# Substitutions in a minibinder against a phage protein

The target is a phage protein: MSNQPTFALKPVVVTVGDTDFTFTPTVTDANNYSNEVMPSSKVVPAYHYLTRSVDPKQKDELKAYLDAVPGLTMQLFATVSEAAKGGITITLKN

Starting binder: SLSVEEQLEQSGDIGHDLKKEYERLYAMWKRAGTRRLFRALGSVARKYDRTRDRNDRLEEILAQ

In silico complex, binder last:
Amino acid sequence: MSNQPTFALKPVVVTVGDTDFTFTPTVTDANNYSNEVMPSSKVVPAYHYLTRSVDPKQKDELKAYLDAVPGLTMQLFATVSEAAKGGITITLKN
Amino acid sequence: SLSVEEQLEQSGDIGHDLKKEYERLYAMWKRAGTRRLFRALGSVARKYDRTRDRNDRLEEILAQ
């Protein structure tokens, strides 16, 4: 039994070229990125985040763009991950 | 029985449906913010995570 509630991340739509890609990152996606990233290995964890969180029907098309366009993985990751932080507001008391 | 490719397509369809359900629930939660909607989001997110883990495994098999 999992007692930990899943934090709600905001669904994200981004246009790449003439295609709208829809992403639904989960807490698991965000945690996986944080656990995989290293100073010398940032692109692979970002690629995993994007290809896992995109609509499964769009996954192959997204991979084609990411594999072909230099710098797109990191650029798109920055956009999607920041936009996805539309969940619970955290406020410091006192 | 379904081939690996057919299983991947079926699992992708299930994942797509779960993604759409999450999106609908997220919109409702943004408006109403109820504990019930938050729990529903978590439940769908966990199902979605499991479906994507299965998709990843099926893709690994096809890549061999």

All structures and binding effects here come from computation, not measurement.

## Around target R52 and P56

The first mutant is R52M, on helix 2. Binder R52 forms a salt bridge with target D29 and hydrogen-bonds to target T26 and the backbone of target R52, whose positive charge lies close to its own. Swapping in methionine is predicted to leave a weaker binder, with no reliable pose. In this background, the polar links seem to outweigh the repulsion. The starting binder remains the reference, the best design so far, on which each new mutant is built.

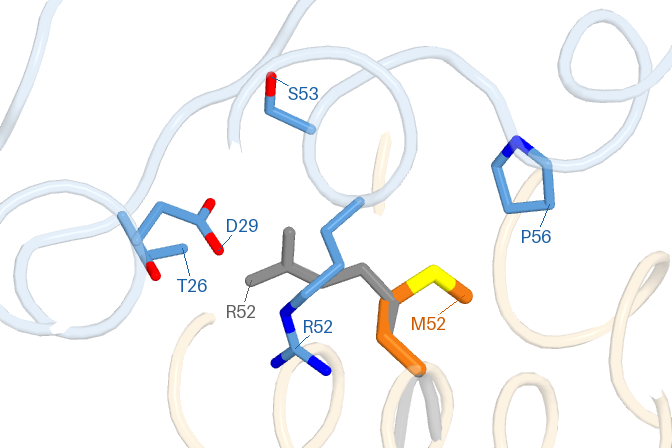
R52M overlaid on the reference pose, with the old side chain gray, the new one orange, and target T26, D29 and R52 blue. Dashes in these pictures mark polar contacts in a single prediction; the description keeps to bonds found in a majority of the models.

G12V replaces a helix 1 glycine that only grazes target P56. Owing to this substitution, the modelled complex strengthens. V12 packs against target P56 and K57, although binder Y26 loses contact with target A8 and binder E59 with target K63. Valine probably fills space that glycine leaves empty. This mutant becomes the reference.

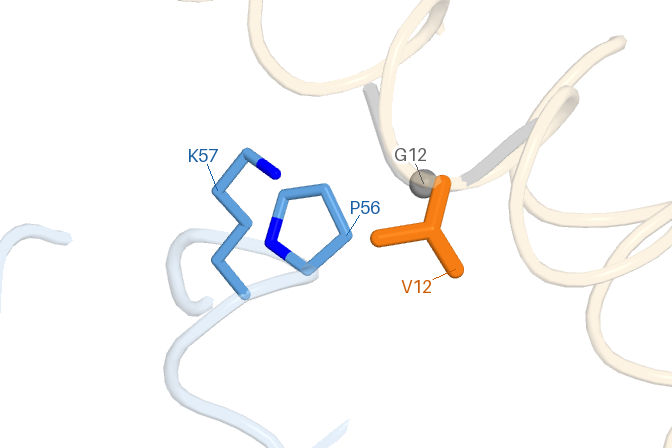
G12V beside target P56 and K57.

R52A removes the binder arginine's links to target T26, D29 and R52. Modelled with the target, this mutant appears to bind far more weakly. Its placement is uncertain, perhaps because alanine offers neither polar bonds nor much packing surface.

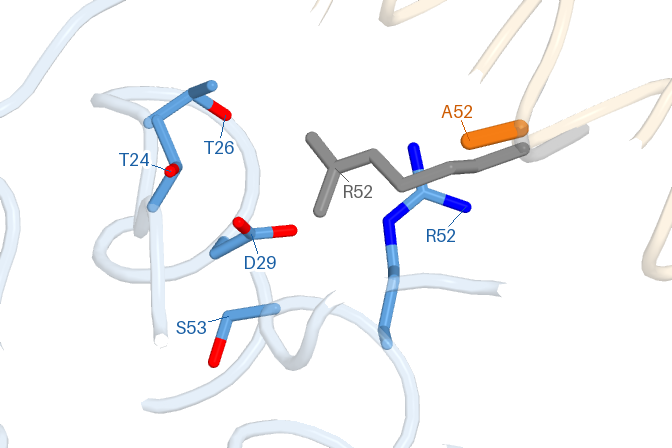
R52A overlaid on the reference pose, near target T26, D29 and R52.

D56Y replaces a helix 2 aspartate that forms salt bridges with target R52 and K59. Relative to the reference, it makes the predicted interaction much weaker. No dependable pose emerges, and a bulky, neutral ring is probably a poor partner for two positive side chains.

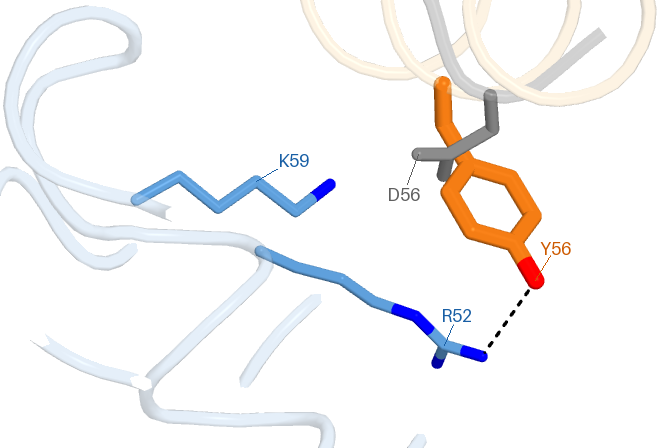
D56Y beside target R52 and K59.

R52M is next made with V12 present, again replacing the arginine that bonds to target T26, D29 and R52. For this mutant, the computed strength of binding grows. M52 rests against target R52 and P56, binder Y48 reaches target T26, and binder K19 rearranges its hydrogen bonds. Only G12V separates this from the first mutant, so the valine may steady the complex enough for uncharged packing to pay off. R52M is carried forward.

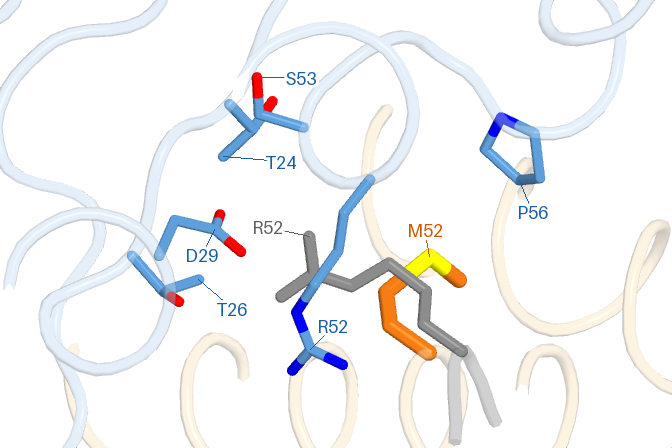
R52M among target T26, D29, R52 and P56.

## Toward the target's N-terminal region

K19N+W29L+D56Y changes both helices. Binder K19 hydrogen-bonds to target T24 and the backbone of target T22 and F23, W29 has no consistent contact, and D56 pairs with target R52 and K59. Swapping in all three is expected to leave a much weaker binder. The complex cannot be placed reliably. D56Y, already damaging alone, could explain this, so the effects of the other two are unresolved.

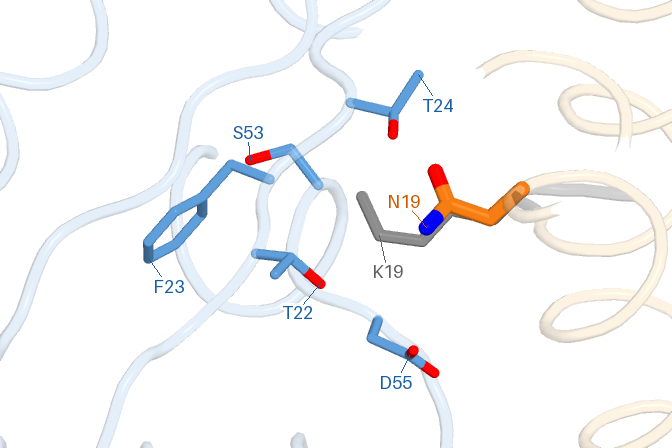
K19N overlaid on the reference pose, near target T22, F23, T24 and D55.

F38E replaces a helix 2 ring that lies against target F7. With this substitution, the predicted complex weakens sharply and has no clear pose. A charged carboxylate probably suits this nonpolar contact poorly.

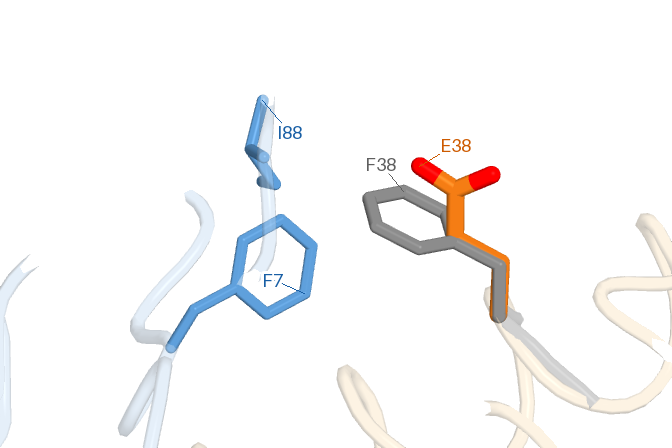
F38E overlaid on the reference pose, near target F7 and I88.

F38V puts a smaller nonpolar side chain at the same contact with target F7. The modelled mutant seems a far weaker binder, again without a settled pose. This reference may depend on the ring's reach, or the β-branched valine may sit badly in the helix.

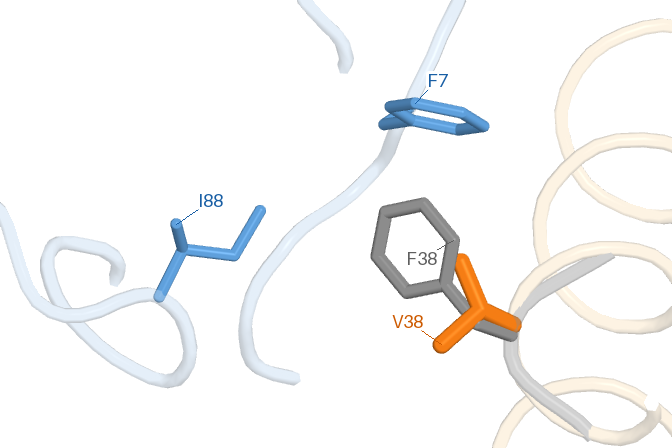
F38V overlaid on the reference pose, near target F7 and I88.

## Along the target's R52–K57 stretch

M52Q replaces the binder methionine that lies against target R52 and P56. Compared with the reference, the computed interaction is far weaker, and the pose is uncertain. Glutamine is similar in length but polar, which suggests that this packing depends on methionine's nonpolar character.

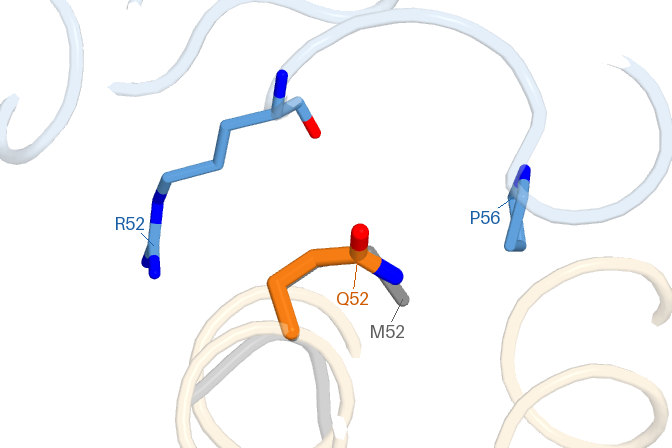
M52Q overlaid on the reference pose, near target R52 and P56.

N55I changes a helix 2 asparagine that only brushes target P56. Predicted binding strength grows for this mutant. I55 packs against that proline, whose nonpolar ring likely favors a hydrocarbon neighbor. Binder F38 also reaches target T6, and binder Y48 trades its contact with target T26 for a hydrogen bond to the target V54 backbone. N55I joins the reference.

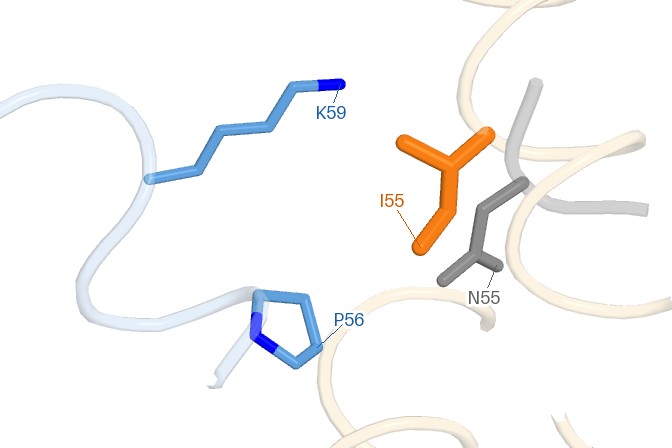
N55I beside target P56 and K59.

In H16S+F38A+Y48I, three binder rings are replaced. H16 hydrogen-bonds to target D55 and contacts target K57, F38 now lies against target T6 and A8, and Y48 bonds to the backbone of target S53 and V54. Swapping in the set is predicted to give a stronger binder. S16 keeps the D55 bond and packs against target P56 and K57, A38 scarcely reaches target P5, and I48 rests on target T26. Binder K19 moves from target T22 and F23 to target P56 and the backbone of target R52 and V54. Smaller side chains may let the helices seat differently, but no single substitution can be credited. All three are carried forward.

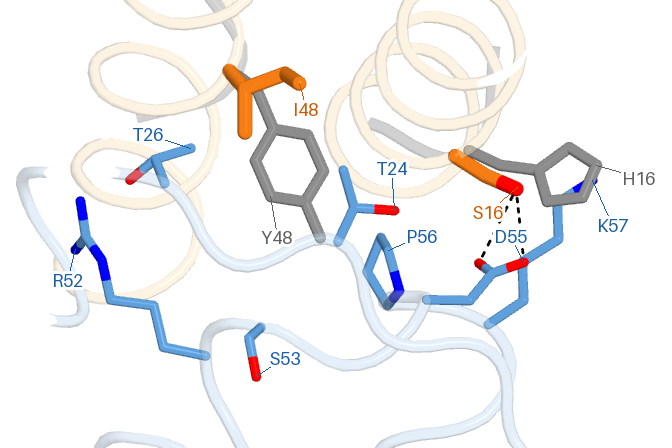
H16S and Y48I with target T26, D55, P56 and K57.

S16H restores histidine where the binder serine touches target D55, P56 and K57. Owing to this reversal, the modelled complex weakens greatly and lacks a trustworthy pose. The rearranged interface probably has room only for a small residue here.

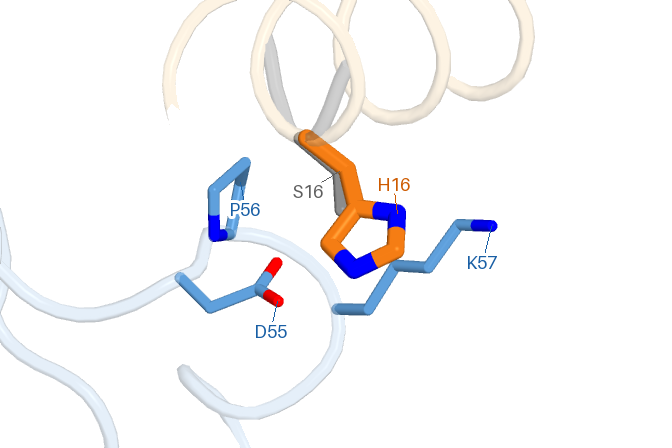
S16H overlaid on the reference pose, near target D55, P56 and K57.

## The target's N-terminal loop

Y22H alters a helix 1 tyrosine that hydrogen-bonds to the target L9 backbone and packs against target P11 and T24. Modelled in the complex, the mutant is seemingly a weaker binder. H22 keeps only the T24 contact, and binder W29 loses its contact with target A8. The shorter ring probably cannot reach the loop.

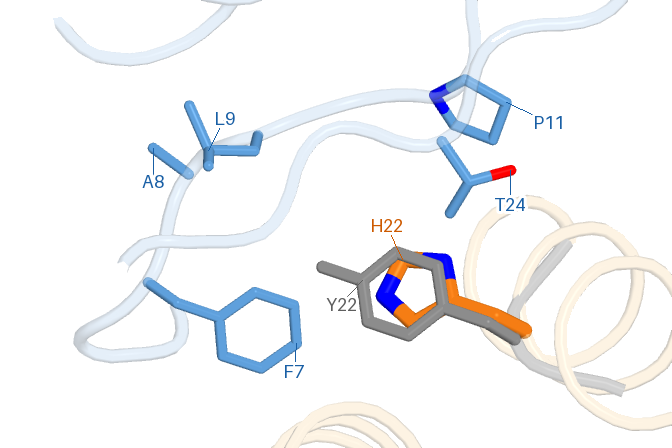
Y22H near target L9, P11 and T24.

R35E reverses the charge of a helix 2 residue that leans on target N3. Relative to the reference, the predicted interaction becomes much weaker. E35 has no lasting contact, and binder Y26 and W29 both lose target A8. Arginine may help hold the loop in place, though its own contact hardly explains so large an effect.

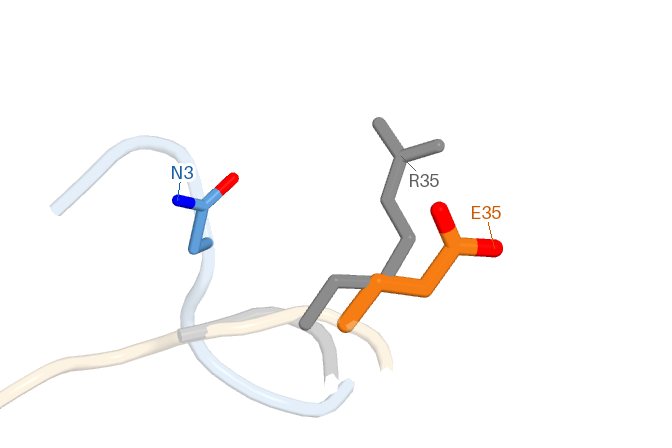
R35E beside target N3.

## Target K59

E59L replaces the helix 2 glutamate that forms a salt bridge with target K59. The computed strength of binding shrinks greatly, and no reliable pose is found. Leucine cannot pair with lysine's charge, which is the likely cause.

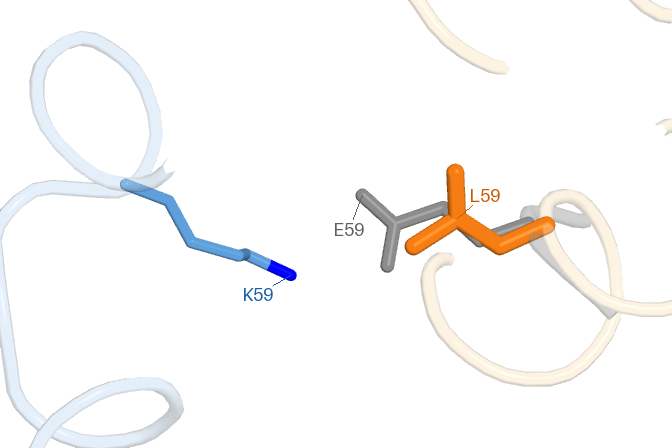
E59L overlaid on the reference pose, near target K59.

## Between target T24 and D55

S16N+Y22L+A45Q changes the binder serine bonded to target D55, the tyrosine that contacts target L9, P11 and T24, and an alanine that skims target T26. Swapping these in is expected to leave a far weaker binder. N16 keeps serine's contacts, while Q45 packs against target L9 and T26 and bonds to the target V27 backbone. However, L22 only grazes the target, and binder K19 loses its bond to the target R52 backbone. Tyrosine loss and crowding at position 16 are plausible causes, but neither is isolated here.

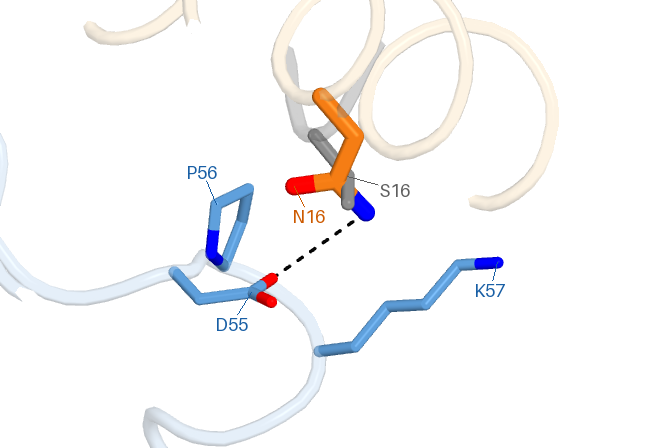
S16N beside target D55, P56 and K57.

K19T shortens the binder lysine that packs against target T24 and P56 and bonds to the backbone of target R52, S53 and V54. With threonine, the predicted complex weakens sharply. T19 makes only glancing contacts and the pose shifts, parting binder S16, Y26 and I48 from target P56, A8 and T26, respectively. Lysine's reach and amino group probably anchor the wider interface.

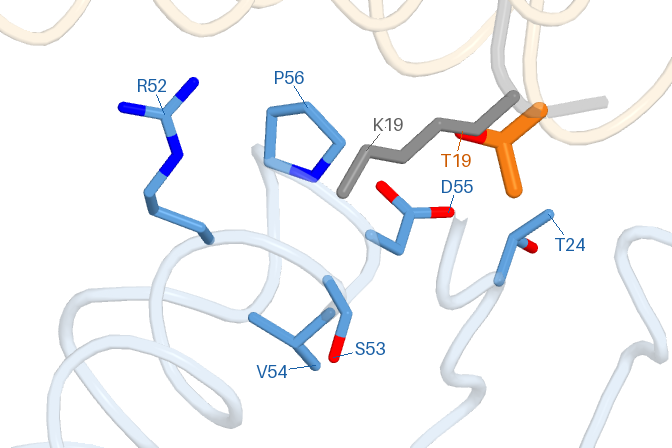
K19T among target T24, R52, S53, V54 and P56.

## The whole interface

The best design carries G12V+H16S+F38A+Y48I+R52M+N55I. It has a confidently modelled interface and is predicted to bind far better than the start.

Its sequence: SLSVEEQLEQSVDIGSDLKKEYERLYAMWKRAGTRRLARALGSVARKIDRTMDRIDRLEEILAQ

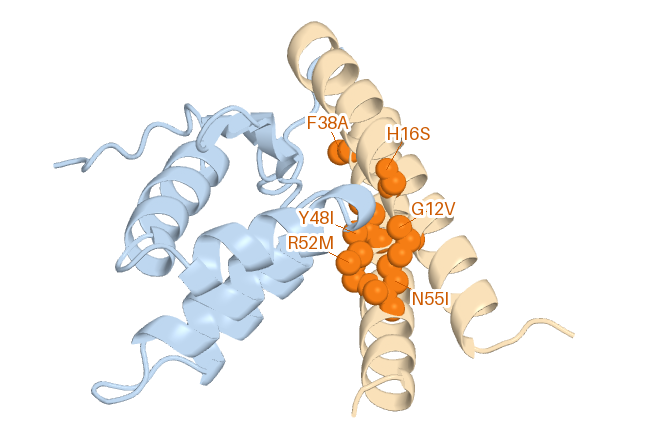
The final complex, with the target pale blue, the binder pale orange, and side chains that differ from the start as orange spheres.

The predictions favor nonpolar packing around target P56, supplied by binder V12, M52 and I55, with methionine helping only once V12 is present. Nearby, they favor a small hydrogen-bonding serine at binder position 16 and a lysine at 19 that reaches the target backbone. Along the target's N-terminal loop, they favor binder Y22 and R35, with Y26 and W29 adding aromatic contacts.

Acidic binder residues meet the target's positive charges: D49, D53 and D56 pair with target R52, E59 with target K59, and D13 with target K57. Only D56 and E59 are probed by substitution, and the predictions favor keeping both.

In the binder, they disfavor shortening K19 or Y22, enlarging S16, reversing the charge at 35, and placing alanine or glutamine at 52. Position 38 appears to depend on context: glutamate or valine alone sharply lowers predicted binding, while alanine is accommodated in a later design alongside S16 and I48.